Designing a nanobody against the transcriptional regulator MraZ

Target, MraZ from Actinomycetota: MFLGTTTRTVDDKGRVVLPKLFRGELAPSCVVTKGQDGNLLIYSQEGWNQRAAEVRAGHSRETSAGRRFRRLMFFGAASQQSMDGQGRLTVTPELRNHAGIECGEEVVVVGVDDEIEVWSASAFRSHVEEAENPSPGAEER

Starting nanobody, numbered sequentially rather than by an antibody scheme: QVQLVESGGGLVQVGGSLRLSCVVSGSISDLILMGWYRQAPGKRREMVADILPGGSTFYAGSVKGRFTISRDNAKKTSYLQMNNVKPEDTGVYYCRLYVLRFYWGQGTQVTVSS

In silico complex, binder last:
Amino acid sequence: MFLGTTTRTVDDKGRVVLPKLFRGELAPSCVVTKGQDGNLLIYSQEGWNQRAAEVRAGHSRETSAGRRFRRLMFFGAASQQSMDGQGRLTVTPELRNHAGIECGEEVVVVGVDDEIEVWSASAFRSHVEEAENPSPGAEER
Amino acid sequence: QVQLVESGGGLVQVGGSLRLSCVVSGSISDLILMGWYRQAPGKRREMVADILPGGSTFYAGSVKGRFTISRDNAKKTSYLQMNNVKPEDTGVYYCRLYVLRFYWGQGTQVTVSS
């Protein structure tokens, strides 16, 4: 179970230090893939297996849309990895491009039960604005 | 309970400078987004600046180059340095923060006079 929100800086080799509390479940390996909100998702190996079963059930191989999702957004986009000795994962160039993440930039890391979300700073800001008030106008209470 | 206390508003001459502060108190941890919004009479509240804990900043085009947002994470405080102010900068300036949801301050008046 992954909980809470924090920020990290992506280093010059595209690596992100994971929160210490997340690391136990991510050993010996984990999976990084595309998120549907223009972010990244990180799964423990067990969480990946469970999520993959849901994707297989919800995205039929018998439809063009189902095959496209499996190939481009989930299985085909996934990167299996192991943290290094400092608790870092490498975000591949393709995954960084999907998420709008540049090396040297700040990212927001969110624990969401069985998933870890990784957001570029600008994407996170836009997403929380949209969720709270899709058309900013009058004051909020 | 979360409380936001703005300070530093007031009267400033065109071309002058003003510094706003917002102190966050209460049972709250891990402030993610801190920022400033403003509202002129009869207008919608508009974004001025936002900042993340690591120092990533966002500015409205109308204030870019003139205003600077900063934050002190240990003091749970954000600052808006307003330089070279213009008459259109007049309005009520609201501190805003995001921790799971948005929280707003009561606002502080900034009036730019010729």
């Amino acid at each position: 179970m992954f909980l809470g929100t924090t920020t990290r800086t992506v280093d010059d080799k595209g690596r992100v230090v994971l929160p210490k509390l997340f690391r136990g479940e991510l050993a010996p390996s984990c999976v990084v893939t595309k998120g549907q909100d223009g972010n990244l998702l990180i799964y423990s190996q067990e969480g990946w297996n469970q999520r993959a079963a849901e994707v297989r059930a919800g995205h039929s191989r018998e439809t063009s849309a189902g095959r496209r999702f499996r190939r481009l957004m989930f299985f085909g986009a996934a990167s299996q990895q192991s943290m290094d000795g400092q608790g870092r994962l490498t975000v591949t160039p393709e995954l960084r491009n999907h998420a709008g993440i540049e090396c040297g930039e700040e990212v927001v890391v969110v624990g969401v039960d069985d998933e870890i979300e990784v957001w570029s700073a600008s994407a996170f800001r836009s997403h929380v604005e949209e969720a709270e008030n899709p058309s900013p106008g009058a004051e909020e209470r | 309970q979360v409380q936001l206390v703005e300070s530093g508003g007031g009267l400033v001459q065109v071309g002058g400078s003003l510094r706003l502060s917002c102190v966050v108190s209460g049972s709250i941890s891990d402030l993610i987004l801190m920022g400033w919004y403003r509202q002129a009479p009869g207008k919608r509240r508009e974004m001025v600046a936002d900042i993340l804990p690591g120092g990533s900043t966002f500015y409205a085009g109308s204030v870019k180059g003139r205003f600077t947002i900063s934050r002190d994470n240990a003091k749970k405080t954000s600052y808006l340095q307003m330089n070279n102010v213009k008459p259109e900068d007049t309005g009520v300036y609201y501190c805003r923060l995001y921790v799971l949801r948005f929280y707003w301050g009561q606002g502080t008046q900034v009036t730019v006079s010729s």

All structures and binding effects here are predicted by computer, not measured in a laboratory.

1. Q: With the starting nanobody as the template, what does L33P+L52S in CDR1 and CDR2 do? A: It is predicted to diminish binding greatly. Binder L33 rests against target R125 and binder L52 against target A121, whereas the mutant cannot be placed reliably. Proline may distort the backbone and serine offers less hydrophobic surface, so either could be responsible.

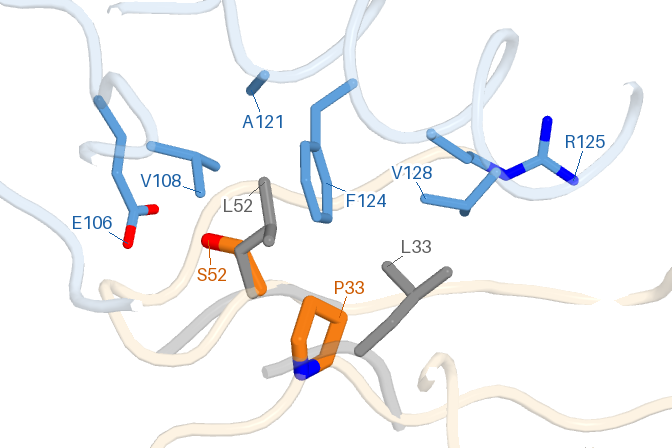
L33P+L52S is overlaid on the template's pose near target A121, F124 and R125, with old side chains gray, new ones orange and target residues blue. Here and below, any dashes link polar atoms that lie close in one sampled model; some don't hold up in repeat predictions, and the text doesn't count them.

2. Q: How does F58Y+R96K, in CDR2 and CDR3, fare? A: Predicted binding is sharply diminished, and no dependable pose emerges. In the template, F58 lies against target A121, S122 and R125, while R96 forms a salt bridge with target E129. Both substitutions are conservative, but the added hydroxyl may fit poorly, or lysine may lack arginine's reach.

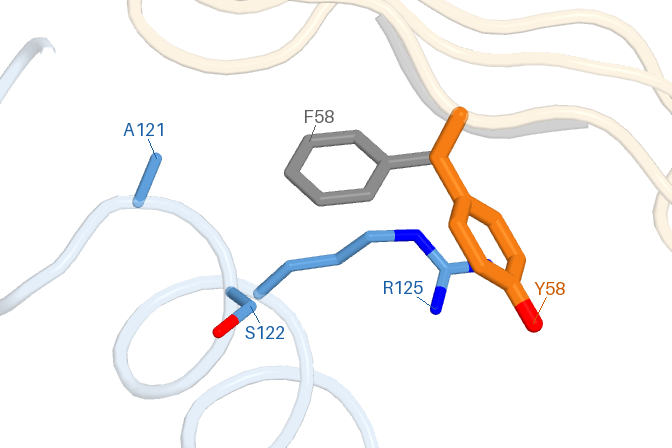
F58Y is superimposed on the template's pose beside target A121, S122 and R125.

3. Q: What happens with G54L in CDR2? A: This substitution is predicted to boost binding, and the mutant becomes the template. Glycine offers only a backbone hydrogen bond to target E106. Leucine keeps that bond and also nestles against target T7, R8 and E106, so the gain probably comes from covering more of these strands.

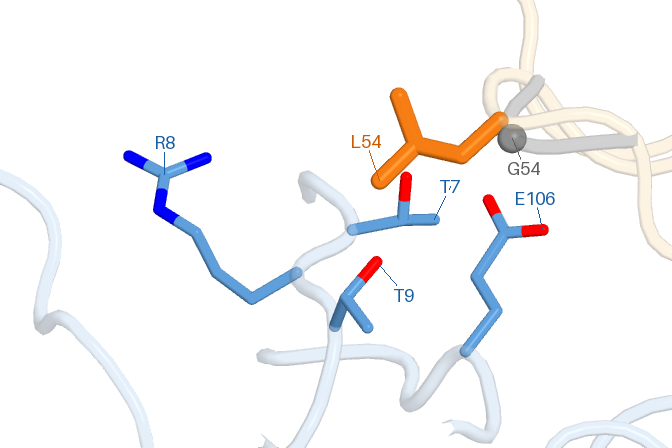
G54L is shown with target T7, R8, T9 and E106.

4. Q: What follows from L33Q+P53N, in CDR1 and CDR2? A: Modelled binding is greatly diminished. Binder L33 now only grazes target R125 and V128, and binder P53 sits against target T7. The mutant's placement is uncertain, but making both sites polar, or losing proline's restraint on the loop, could explain the decline.

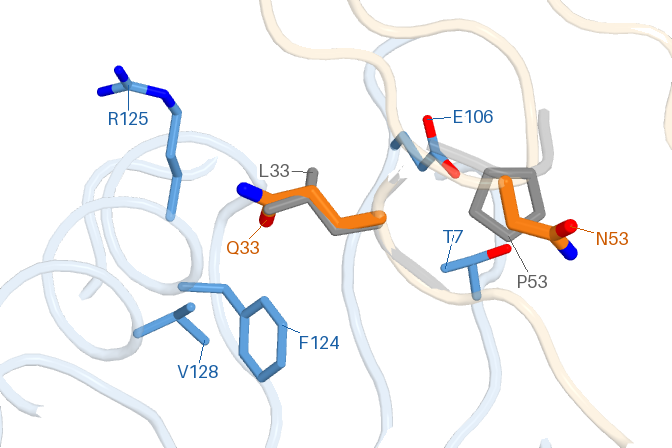
L33Q+P53N appears with target T7, E106, F124, R125 and V128.

5. Q: How does D50S+Y98S, in CDR2 and CDR3, compare with the template? A: It is expected to diminish binding severely, and it yields no trustworthy pose. Binder D50 forms a salt bridge with target R125, despite lying near the like charge of target E129, and binder Y98 covers target F124 and V128. Serine supplies neither the charge nor the broad ring, and either loss could matter.

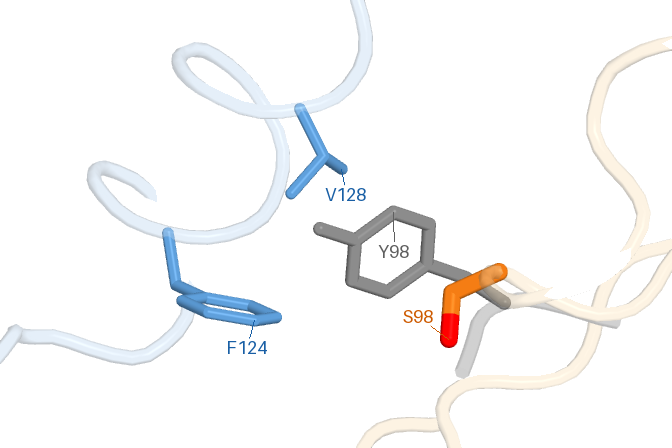
Y98S is laid onto the template's pose next to target F124 and V128.

6. Q: What if the same positions receive D50Y+Y98F? A: Computed binding is again far weaker, with no reliable placement. Phenylalanine preserves the ring facing target F124 and V128, while tyrosine puts neutral bulk in place of the charged partner of target R125. D50Y is chemically the more drastic substitution, but its effect is not isolated.

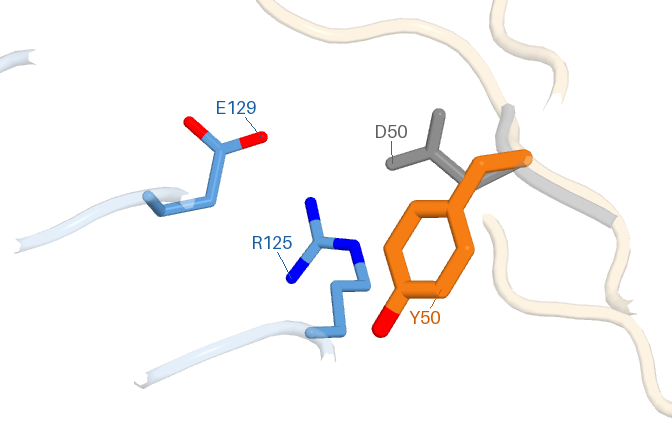
D50Y is overlaid on the template's pose with target R125 and E129.

7. Q: What does L54H do in CDR2? A: It is predicted to diminish binding. Histidine keeps the backbone bond to target E106 and adds hydrogen bonds to target T7 and E106, but gives up leucine's contact with target R8. Elsewhere, binder L33 gains target R125 and binder L52 loses target V108. The new bonds may not repay the lost packing and the cost of stripping water from polar groups.

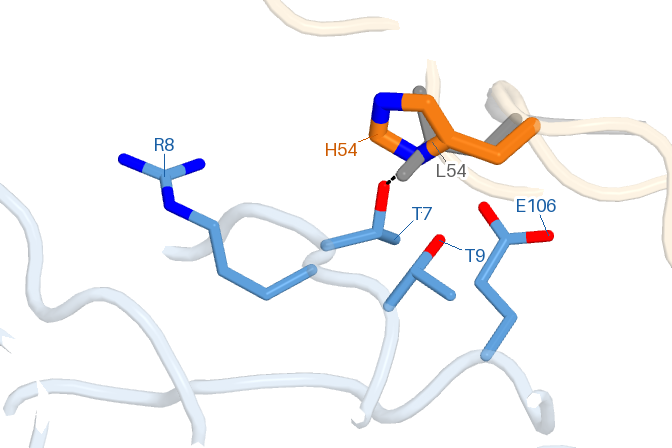
L54H is drawn among target T7, R8, T9 and E106.

8. Q: What is the effect of L33I+Y98F, in CDR1 and CDR3? A: Predicted binding is diminished. Binder I33 presses against target F124 and R125 where leucine made only glancing contact, and binder F98 still covers target F124 and V128. Binder L52 loses target V108, but the contacts do not clearly explain the result.

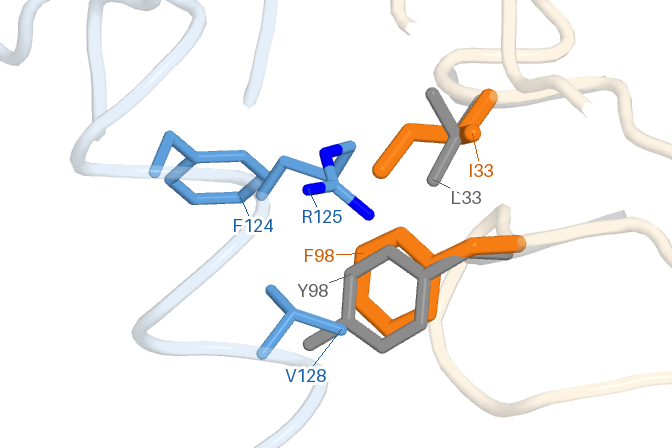
L33I+Y98F is shown beside target F124, R125 and V128.

9. Q: Where does G55N+Y98V, in CDR2 and CDR3, lead? A: The pair is predicted to diminish binding greatly, leaving the pose unresolved. In the template, the backbone of G55 hydrogen-bonds to target E106. Asparagine may alter that turn, and valine may be too short to replace tyrosine against target F124 and V128.

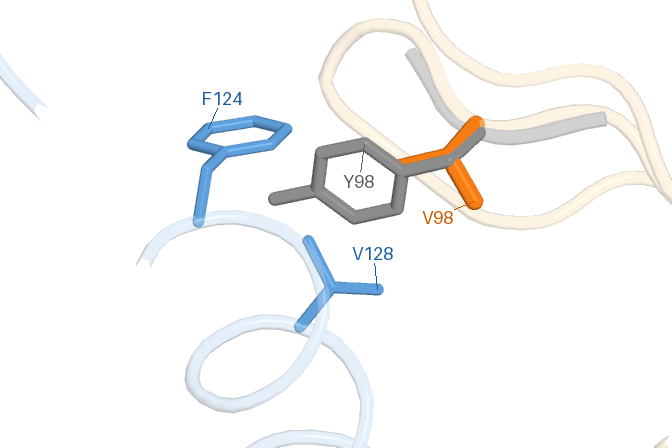
Y98V appears with target F124 and V128.

10. Q: And what about G55N+Y98Q? A: Modelled binding is diminished relative to the template, though less severely. The pose shifts: binder N55 only brushes target E106, binder L54 loses target T7 and binder L52 loses target V108, although binder L33 gains target R125. Binder Q98 still reaches target F124 and V128. Because this mutant and the previous one share G55N, glutamine appears better tolerated than valine at position 98, perhaps for its length.

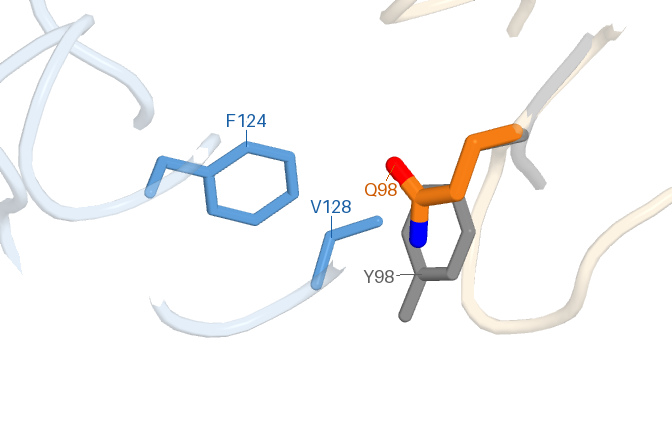
Y98Q is drawn next to target F124 and V128.

11. Q: What comes of L31P+S56T, in CDR1 and CDR2? A: A boost in binding is predicted, and both substitutions join G54L in the template. Binder position 31 has no lasting target contact before or after, and T56 retains serine's packing and hydrogen bonds with target E106. Binder L33 gains target R125 while binder L52 loses target V108. Proline and branched threonine may steady their loops, but neither can be credited alone.

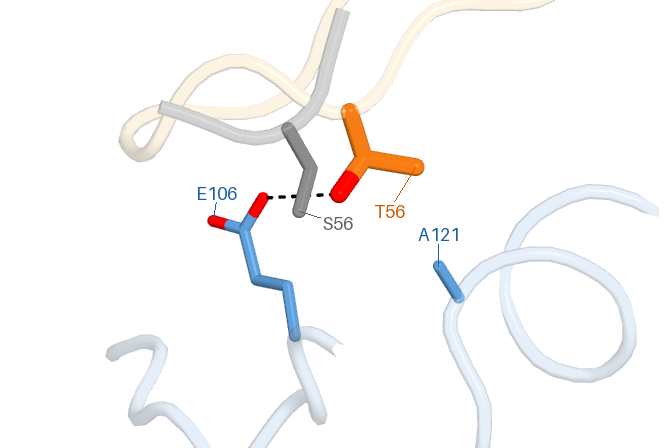
S56T is shown with target E106 and A121.

12. Q: How does the template respond to R96T+F102L in CDR3? A: The substitutions are expected to diminish binding. Threonine loses arginine's salt bridge with target E129. Binder F102 spans target V128, E129 and E132, whereas leucine touches only the last of these, adding a backbone hydrogen bond to it. Although binder L33 picks up target V128, the lost charge pair and narrower coverage of this helix probably outweigh the gains.

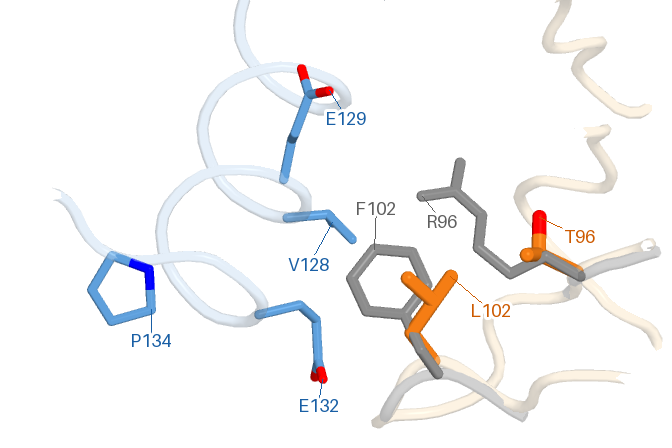
R96T+F102L appears with target V128, E129, E132 and P134.

13. Q: What results from S29D+F58W, in CDR1 and CDR2? A: Predicted binding is essentially unchanged, so the template stays. Binder position 29 makes no persistent target contact in either form. Binder W58 keeps target A121 and R125 but loses target S122, suggesting that the larger ring fits without an evident advantage.

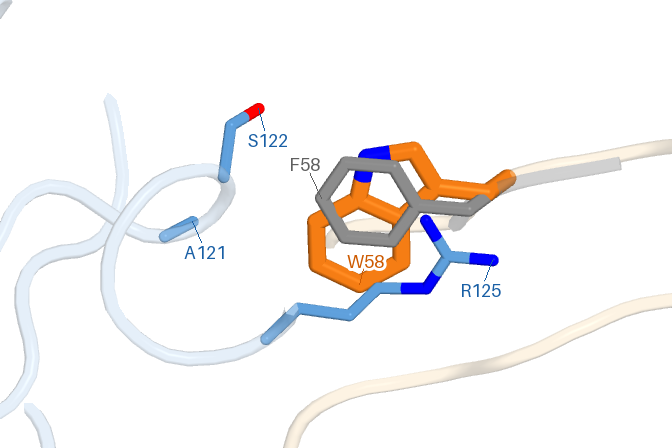
F58W is drawn beside target A121, S122 and R125.

14. Q: How does S29D+L100G, in CDR1 and CDR3, turn out? A: It is predicted to boost binding, and both substitutions enter the template. Neither position touches the target steadily before or after, so contacts cannot explain the gain. Altered loop shape or overall charge might contribute.

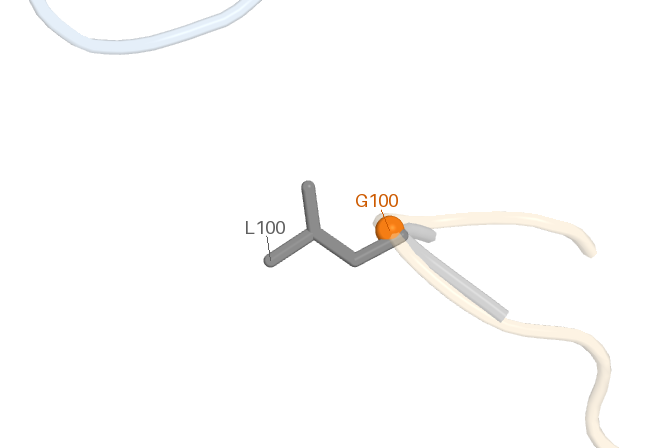
L100G is shown with no target residue close enough to draw.

15. Q: What does L54Y+Y98S do in CDR2 and CDR3? A: Computed binding is greatly diminished, and the mutant finds no convincing pose. Binder L54 fits against target R8 and E106, where tyrosine may be too bulky. Serine at binder position 98 removes the ring covering target F124 and V128, which could also account for the loss.

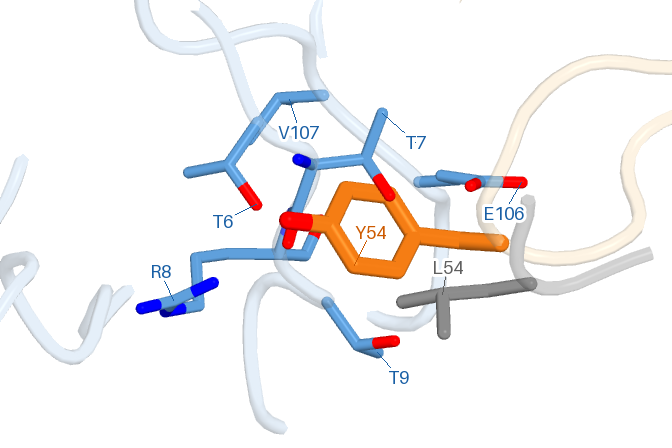
L54Y is superimposed on the template's pose near target T7, R8, T9 and E106.

The best design overall is mutant 14, which carries S29D+L31P+G54L+S56T+L100G. Together these substitutions are predicted to boost binding greatly over the start, with a confidently modelled interface.

Final sequence: QVQLVESGGGLVQVGGSLRLSCVVSGSIDDPILMGWYRQAPGKRREMVADILPLGTTFYAGSVKGRFTISRDNAKKTSYLQMNNVKPEDTGVYYCRLYVGRFYWGQGTQVTVSS

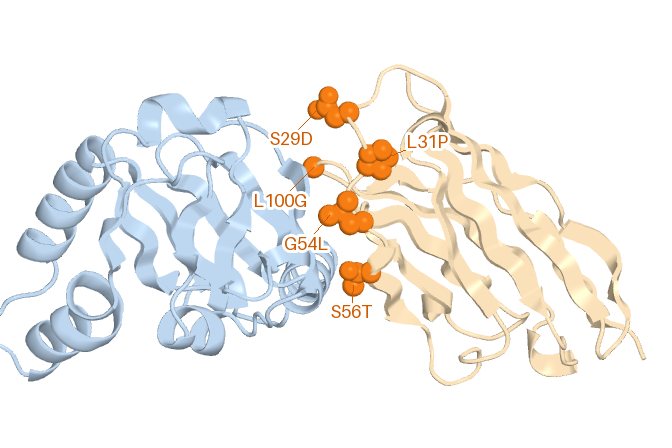
The whole final complex shows the target in pale blue and the binder in pale orange, with side chains that differ from the start as orange spheres.

Along the target's helix, the predictions favor a binder that combines complementary charges with aromatic rings. Binder D50 pairs with target R125, and binder R96 with target E129, which also hydrogen-bonds to framework Y37. Binder F58 covers target A121, S122 and R125; binder Y98 covers target F124 and V128; and binder F102 covers target V128 and E132. The binder's nonpolar I32, L33 and L52 add further packing.

At the target's strands, the predictions favor binder P53 against target T7, a small hydroxyl-bearing residue at binder position 56 to bond with target E106, and leucine at binder position 54 against target R8 and E106. G54L is the only predicted gain traced to a single substitution. Binder D29, P31 and G100 belong to favored pairs but make no steady target contact.

The predictions argue against mutants that remove either salt bridge, shrink binder Y98, or replace binder L33 or L54, although most of that evidence comes from paired substitutions. Even conservative replacements or extra hydrogen bonds can come with diminished predicted binding on this surface.